A serine sits at the heart of this site. In carrier proteins, this is the residue that typically receives the phosphopantetheine arm. Acidic residues lie close by, with a greasy patch beside them. The target is a carrier domain-containing protein from Eubacteriales, and the binder is an antibody Fv with a heavy chain (HC) and a light chain (LC).

Target sequence: MSTYSELKIIKATLIDLGIESDKIKESAKVHSDLGLDSSEIIEVVLALKNAFDFDVSLLYKISNDITLGEICQLVNSKGSAK

Starting binder: VH: QVQLQESGPGLVKPSETLSLTCTVSGGSVNDKHAFWGWIRQPPGKGLEWIGSITRMRRPLYNPSLKSRVTISVDTSKNQFSLKMNSMTAADTAVYYCARGNPDIDDDDYIYLTMVIYYWGQGTLVTVSS VL: QSALTQPPSVSGAPGQRVAISCTGSSALIDDGGDLHWYQQLPRTAPKLLIYGNDKRRSGVPDRFSGSQSGTSASLVITGLQPEDEADYFCQSSEVSLLEQVFGTGTKVTVL

Predicted complex (target, then binder):
């Protein structure tokens, strides 16, 4: 179960990238549902790193069709408050 | 096709701030796939990544330099810049601007690395009194 | 921080094969990792040769090839030519900070 804070950061980033807000939910897959490429996923990772102090290596080599909820869980399970 | 050209002073006094600009032609600093970066090479030595900036203006800096480095983008001039404070003799190097892209690799995984496709010619910056 | 280690120099006669190793920690190179190679001719900027471990940039001769296994990567030059005399650098990302790290560099000398 992801936290509200991580998904809020992801949603803001994806809206800035032009993704429709009604597509942005925990079950959405980054490639097949949202059409994100690697450069766009890097933007999401950097937004999360700026907001939460976590080990980015959890996201360095990720499944090309990871869900937003899974990203949130990785950040939340290994993150440190900053 | 994309061409990069560094500009700025070749001589900087100790403790002063280095300011370099990279002019981009044959492409746009707003290209969605591009990372814009700076790399330096002390004379006779290897390459050191200074930092990069994404199209959404998210900088990444070499941790050893982070406290004194700023990278910025000027969309109206199609340029990006390096500012490095508190220069010392150890900072004498050839400074390269660069364009990279993430590696869009295979069907199963996304890699979060920067492939540097385009390099500027480099400009020698000497730190001397 | 973390280092990508290369031999300082390798040499070969024209027509021979040379190999340049690049080794590092699993944070820089792992099985299935993503490693790139650059050639730097004397007093020039580096240029990309190989990306993604083994893919040649357009225009790079097929006598240049790359491979990766475990925490080690290799650039191989077959049919060595005088114009191949240059410095060669590997590059990867330090995974915890997305930091870009270059190898220590290898000078190739053509005898």
């Amino acid at each position: 179960m992801s936290t509200y804070s991580e998904l809020k950061i992801i949603k803001a980033t994806l809206i800035d990238l032009g993704i429709e807000s009604d597509k942005i939910k925990e079950s959405a897959k980054v490639h097949s549902d949202l059409g994100l490429d690697s450069s766009e996923i890097i933007e999401v990772v950097l937004a999360l790193k700026n907001a939460f102090d976590f080990d980015v290596s959890l996201l360095y080599k990720i499944s090309n069709d990871i869900t937003l909820g899974e990203i949130c869980q990785l950040v939340n399970s290994k993150g440190s408050a900053k | 096709q994309v061409q990069l050209q560094e500009s700025g002073p070749g001589l900087v006094k100790p403790s002063e701030t280095l300011s370099l600009t990279c002019t981009v032609s044959g492409g746009s600093v707003n290209d969605k796939h591009a990372f814009w970066g700076w790399i330096r090479q002390p004379p006779g030595k290897g390459l050191e990544w200074i930092g990069s900036i994404t199209r959404m203006r998210r900088p990444l800096y070499n941790p050893s330099l982070k406290s004194r480095v700023t990278i910025s983008v000027d969309t109206s001039k199609n340029q990006f810049s390096l500012k490095m404070n508190s220069m010392t003799a150890a900072d004498t190097a050839v400074y390269y601007c660069a364009r990279g892209n993430p590696d869009i690799d295979d069907d199963d995984y996304i890699y979060l690395t920067m492939v540097i496709y385009y390099w500027g010619q480099g400009t020698l910056v000497t730190v001397s009194s | 921080q973390s280092a990508l280690t290369q031999p300082p120099s390798v040499s070969g006669a024209p027509g021979q094969r040379v190999a340049i190793s690049c080794t590092g920690s699993s944070a820089l190179i792992d099985d299935g990792g993503d490693l790139h190679w650059y050639q730097q001719l004397p007093r020039t900027a580096p240029k990309l040769l190989i990306y993604g471990n083994d893919k040649r940039r357009s225009g790079v001769p097929d006598r240049f090839s790359g491979s990766q296994s475990g925490t080690s990567a290799s650039l191989v030059i077959t049919g060595l030519q005088p114009e191949d005399e240059a410095d060669y650098f590997c590059q990867s990302s330090e995974v915890s900070l997305l930091e870009q790290v270059f190898g220590t560099g290898t000078k190739v000398t053509v005898l």

Residues are numbered sequentially along each chain, not by an antibody scheme. The structures and binding outcomes here are all computed, not measured, so experiments could tell a different story.

The serine is target S38. In the starting model, HC P102 and HC I110 rest against it. HC K32 pairs with target D37, while HC T54 and HC R58 engage target E43. HC L112 covers target I42 and Y60, and LC L98 meets target V56. Each design below alters the running best, which at first is the starting binder.

## Design 1: HC T54Y + HC D108W

For HC T54Y + D108W, predicted target affinity is much lower than the running best's. The starting binder stays. HC T54 had hydrogen-bonded to target E43, and the backbone of HC D108 had paired with that of target N64. The model offers no trustworthy placement for either new side chain, so the contacts can't assign blame. Both replacements are much bulkier, which may be part of the problem.

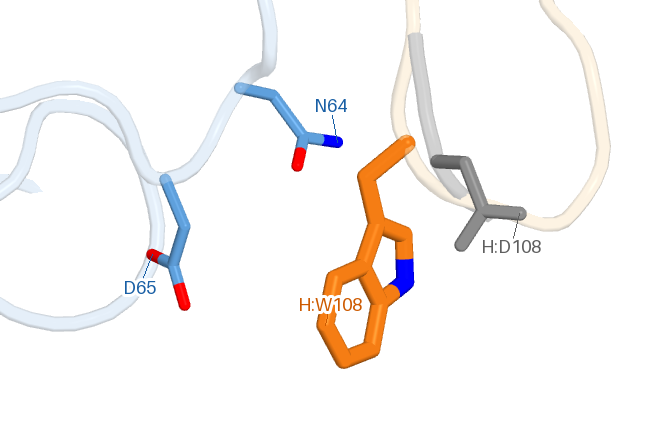
HC D108W near target N64 and D65, with the old side chain in gray, the new one in orange and the target's residues in blue. Here and below, any dashes link polar atoms that lie close in one sampled model; the discussion ignores those that don't recur across predictions.

## Design 2: HC P102F + HC L112F

Here HC P102F + L112F raises predicted binding, and both changes are carried forward. F102 keeps the contacts P102 had with target S38, S39 and I42. F112 still touches I42 and Y60 and adds V45 and L59, although the backbone bond to Y60 disappears. Larger aromatic rings probably cover more of this greasy surface, but the pair was tested together, so neither earns sole credit.

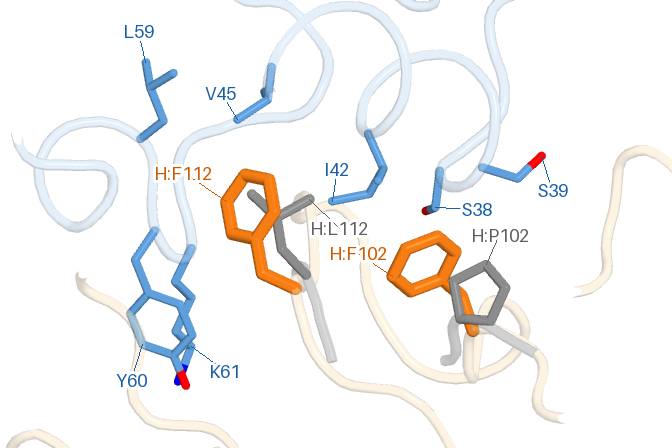
HC P102F and L112F beside target S38, S39, I42, V45, L59 and Y60.

## Design 3: LC L98Y

Looking at LC L98Y, the predicted binding verdict is unfavorable, and the change is dropped. L98 had nestled against target L46 and V56. Y98 keeps V56 but swaps L46 for V45, and the backbone bond from HC M56 to target E43 is lost elsewhere. Tyrosine's polar hydroxyl may be a poor fit for such a hydrophobic neighborhood.

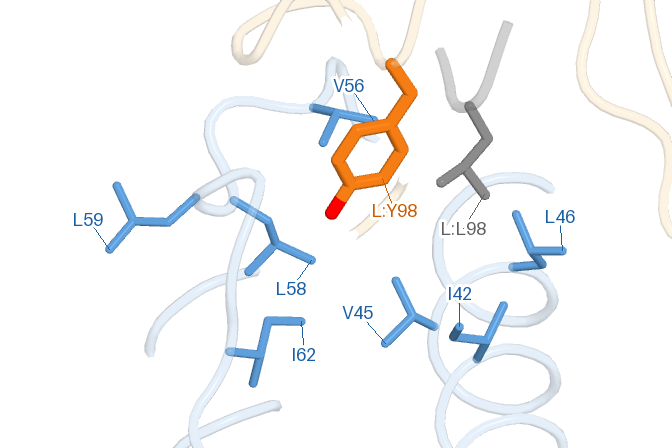
LC L98Y among target residues including V45, L46 and V56.

## Design 4: HC T54Q + HC R58T

According to the model, HC T54Q + R58T appears to compromise binding, so the running best stands. Q54 makes only weak contact around target E43, where T54 had a hydrogen bond. T58 gives up R58's salt bridge to E43 and its contacts with L46 and A47, touching N50 instead. HC R55 and R57 form new salt bridges with target acids, yet the prediction still falls. Losing a positive charge at 58 may contribute, though the two changes can't be separated.

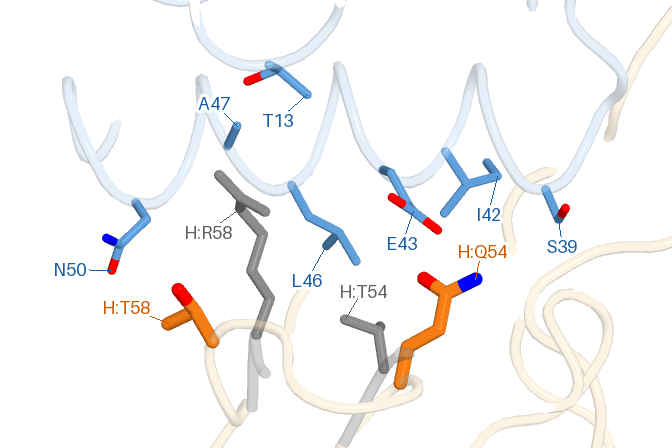
HC T54Q and R58T near target S39, E43, L46, A47 and N50.

## Design 5: HC T54M

Next to the running best, the HC T54M variant is predicted to bind the target far worse, and it is set aside. T54 was hydrogen-bonded to target E43 and resting against it. M54 has no reliable modelled position, so its contacts can't be read. Like the tyrosine and glutamine tried here before, methionine is larger than threonine, which hints that space is limited at this position.

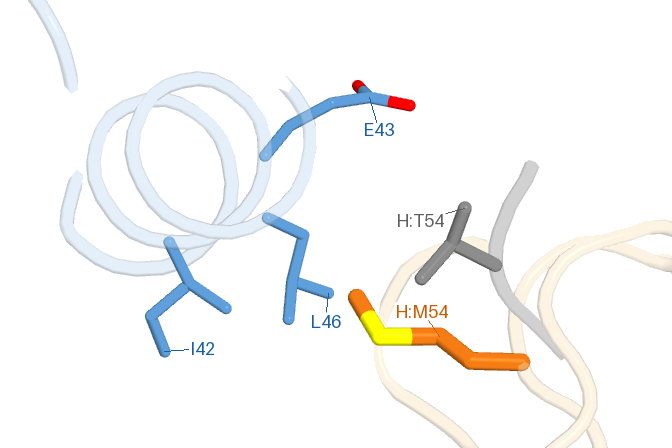
HC T54M near target I42, E43 and L46.

## Design 6: HC Y109M

For HC Y109M, predicted target affinity is lower than the running best's, and the tyrosine stays. M109 touches the same target residues as Y109 did: K61, I62 and S63. The recorded losses are farther off, where HC F35 leaves target I42 and HC M56 leaves T13. The local contacts don't explain the drop, though losing a polar group beside charged K61 may matter.

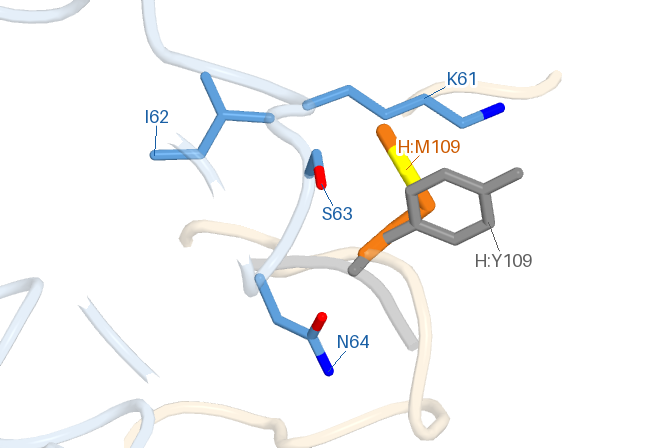
HC Y109M near target K61, I62, S63 and N64.

## Design 7: HC D108Q

Here HC D108Q raises predicted binding, and Q108 joins the running best. The backbone pairing with target N64 is the same before and after, and the only listed difference is a lost contact between HC F35 and target I42. No new contact accounts for the gain. One possible reason is the removal of a negative charge near the acidic D65, which follows N64 in the target.

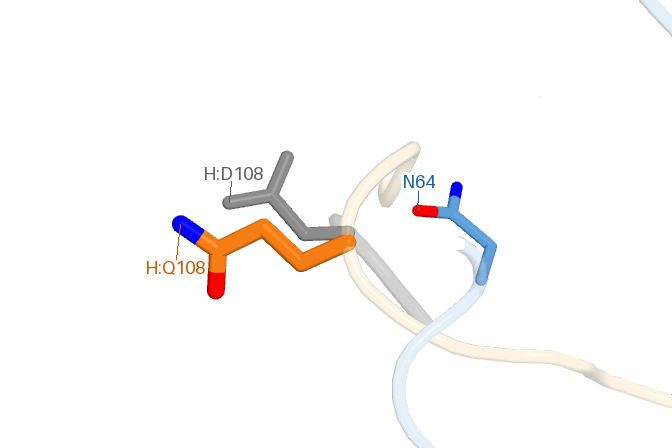
HC D108Q beside target N64.

## Design 8: HC Y109Q

Looking at HC Y109Q, the predicted binding verdict is neutral, so the running best keeps its tyrosine. Y109 had lain against target K61 and I62. Q109 holds on to K61, and its side chain gains a hydrogen bond to that residue's backbone, while I62 is lost. The new polar contact may roughly compensate for the missing aromatic ring.

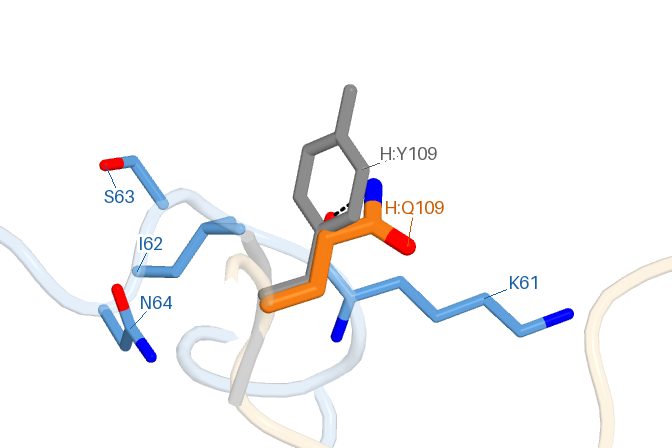
HC Y109Q near target K61, I62, S63 and N64.

## Design 9: HC L60Q

According to the model, HC L60Q appears to be neutral, and it is not adopted. L60 only grazed target L46, whereas Q60 rests against it more firmly. HC K32 also gains a salt bridge with target D37, but HC M56 loses T13 and its backbone bond to E43. These gains and losses may offset one another, and a polar side chain seems tolerable at 60.

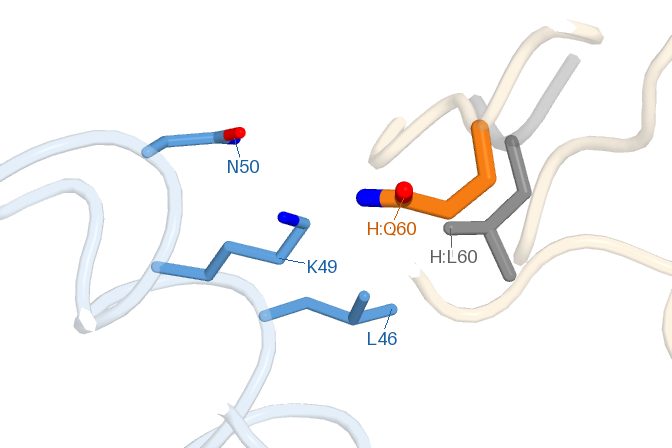
HC L60Q near target L46, K49 and N50.

## Design 10: HC M56L + LC L98R

Next to the running best, the HC M56L + LC L98R variant is predicted to bind the target far worse, and neither change is kept. M56 had covered target T13, D16, L17 and E43, and L98 had met I42 and V56. Neither replacement can be placed with confidence. A charged arginine is an unlikely match for I42 and V56, but this pairing alone can't show which change does the harm.

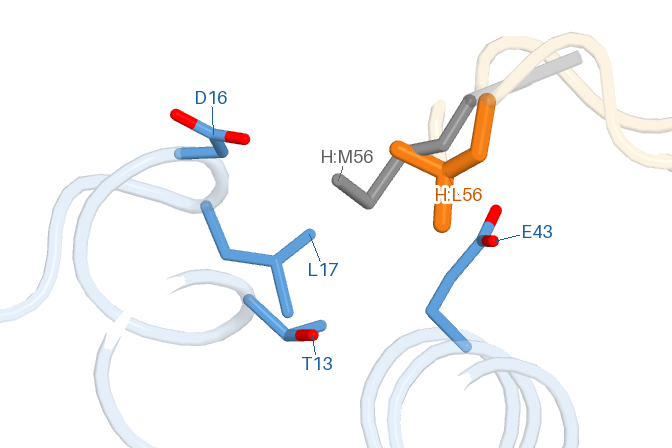
HC M56L laid onto the earlier design's pose, near target T13, D16, L17 and E43.

## Design 11: HC M56L

For HC M56L alone, predicted target affinity is higher than the running best's, and L56 is carried forward. Leucine keeps target L17 and E43, including the backbone bond to E43, but gives up T13 and D16. With fewer contacts listed, the interface doesn't explain the gain. The result does shift suspicion for the previous failure toward LC L98R, or toward the combination.

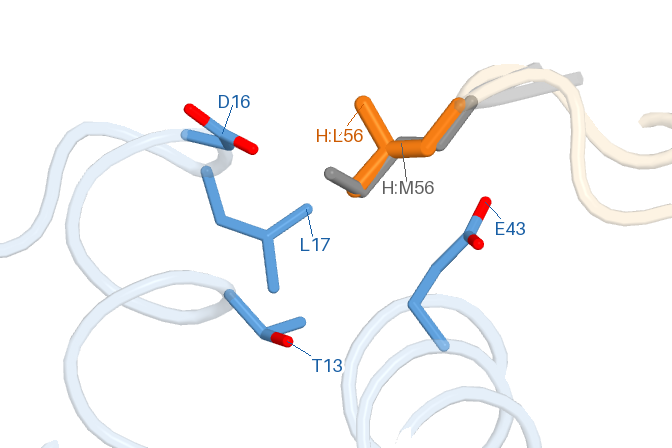
HC M56L near target T13, D16, L17 and E43.

## Design 12: HC L60D + LC G33L

Here HC L60D + LC G33L raises predicted binding, and both changes enter the running best. D60 keeps L60's contact with target L46 and adds a salt bridge to K49, a plausible benefit of opposite charges. LC G33 had only brushed target Y60, and L33 makes no steady contact. Elsewhere, HC F35 regains I42 while LC L98 loses V56. The two changes arrived together, so the credit remains shared.

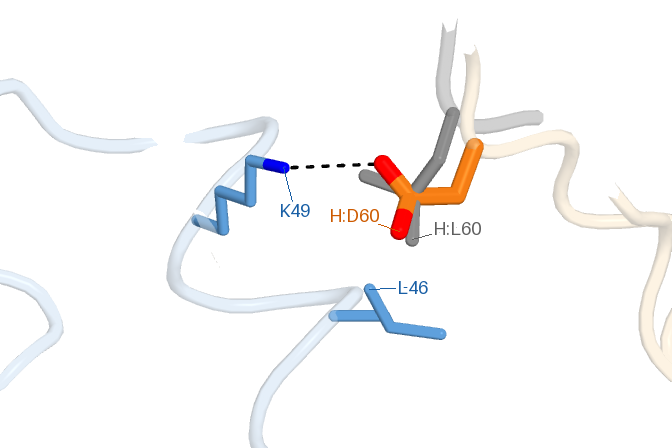
HC L60D near target L46 and K49.

## Design 13: HC L56R + HC N101Q

Looking at HC L56R + N101Q, the predicted binding verdict is strongly unfavorable, and the running best is unchanged. L56 had touched target D16, L17 and E43, while N101 sat only loosely near S39. Neither new side chain has a dependable position. Arginine might have been drawn to the acids D16 and E43, but its size and charge may suit L17 poorly. The role of N101Q remains unresolved.

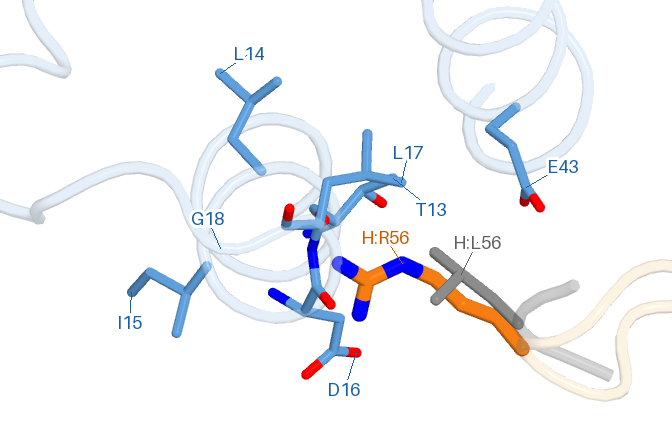
HC L56R laid onto the earlier design's pose, near target residues including T13, D16, L17 and E43.

## Design 14: HC D103E

According to the model, HC D103E appears to compromise binding severely, so D103 stays. Its side chain had hydrogen-bonded to target S39, including that residue's backbone, despite sitting near the like-charged D37. E103 makes no steady contact. HC K32 gains a salt bridge with D37, but HC H33 loses its hydrogen bond there. Charge is unchanged and only length grows, so the fit at 103 is probably tight.

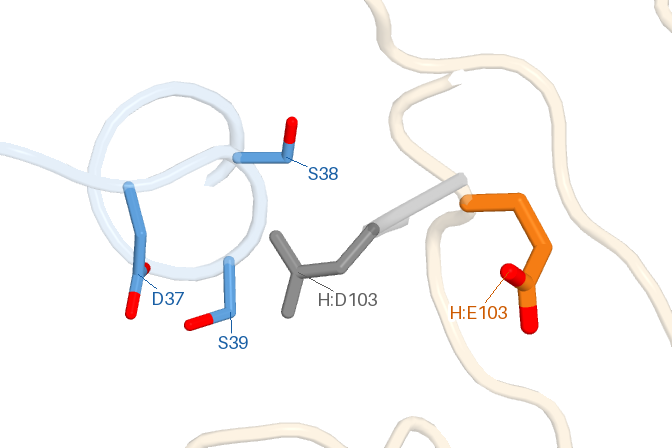
HC D103E near target D37, S38 and S39.

## Design 15: HC I110L + HC Y111F

Next to the running best, the HC I110L + Y111F variant is predicted to bind the target far worse, and both changes are rejected. L110 loses I110's contacts with target S38 and I42 and one of its two backbone links, though it gains L59. F111 loses Y111's contacts with Y60 and K61. Leucine is similar in size to isoleucine but differently branched, so shape may matter at 110. The pairing leaves the cause open.

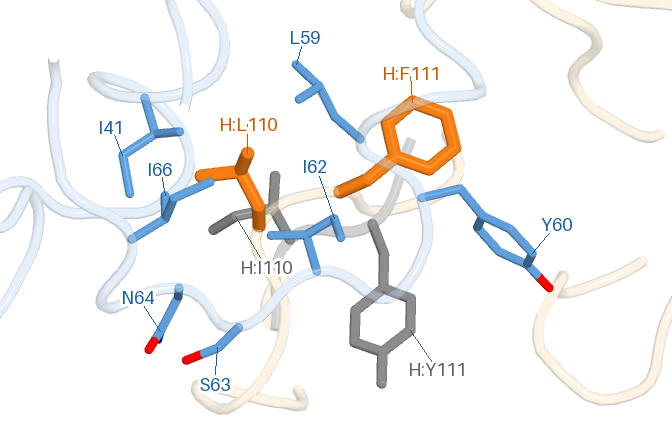
HC I110L and Y111F near target residues including I41, L59, Y60, I62 and N64.

## Design 16: HC Y111I

For HC Y111I, predicted target affinity is higher than the running best's, and I111 is adopted. Y111 had rested against target Y60 and K61, while I111 sits only loosely near S38 and I42. Meanwhile, LC D31 gains a salt bridge with K61, LC L33 reaches Y60, and HC F102 regains S38. HC R58 loses its salt bridge with E43. The new light-chain contacts may outweigh the tyrosine's, a cautious reading of a mixed picture.

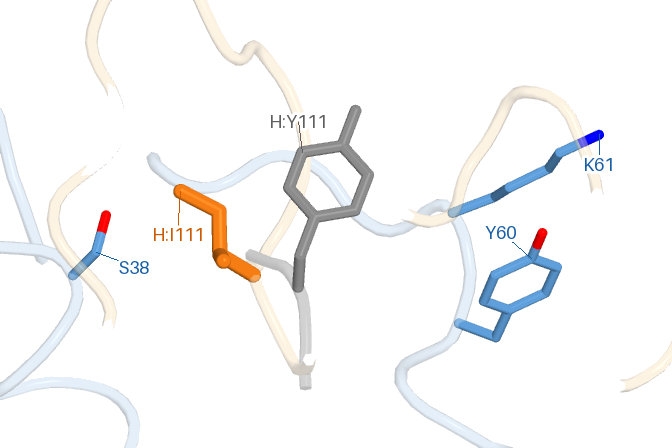
HC Y111I near target S38, Y60 and K61.

## The overall best

The last design is the overall best, predicted to bind far better than the starting binder. It carries HC M56L + L60D + P102F + D108Q + Y111I + L112F and LC G33L.

Final binder: VH: QVQLQESGPGLVKPSETLSLTCTVSGGSVNDKHAFWGWIRQPPGKGLEWIGSITRLRRPDYNPSLKSRVTISVDTSKNQFSLKMNSMTAADTAVYYCARGNFDIDDDQYIIFTMVIYYWGQGTLVTVSS VL: QSALTQPPSVSGAPGQRVAISCTGSSALIDDGLDLHWYQQLPRTAPKLLIYGNDKRRSGVPDRFSGSQSGTSASLVITGLQPEDEADYFCQSSEVSLLEQVFGTGTKVTVL

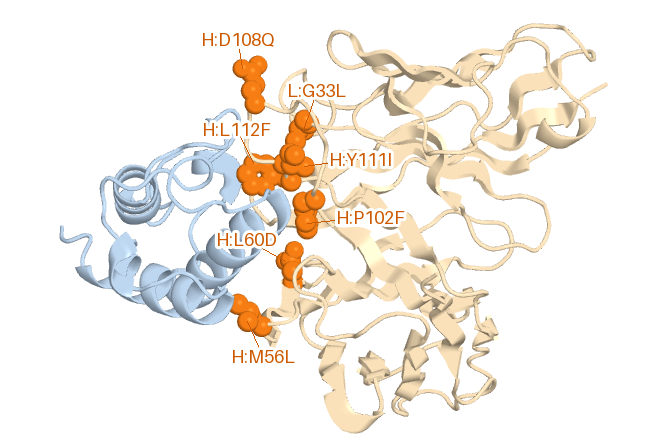
The whole final complex, with the target in pale blue, the binder in pale orange and the side chains that differ from the start as orange spheres.

## What this target wants from a binder

The predictions favor hydrophobic side chains over the greasy patch. HC F112 covers target I42, V56 and L59, and HC F102 meets S38 and I42. Those phenylalanines were only tested as a pair. HC I110 reaches I41 and I62 and is best left alone, though its leucine swap came with another change. Leucine suits HC 56, beside target L17, better than methionine. LC 98 also favors leucine: tyrosine is predicted to be worse, and arginine failed in a pair.

Near the acids, small and exact seems best. HC T54 bonds to target E43, and every larger replacement tried there did worse, alone or in combination. HC D103 bonds to S39, and lengthening it by one carbon is predicted to be very costly.

Charge should complement the target. HC D60 pairs with K49, LC D30 and D31 pair with K61, and HC K32 pairs with E40. At HC 108, a neutral glutamine is favored over aspartate, with the backbone link to N64 intact. HC 109 accepts tyrosine or glutamine beside K61, but methionine less well.

The changes to avoid are bulk at HC 54, extra length at HC 103, and charge against the greasy surface near LC 98. A contact is no guarantee of value either: HC 111 is predicted to do better after giving up its tyrosine's contacts.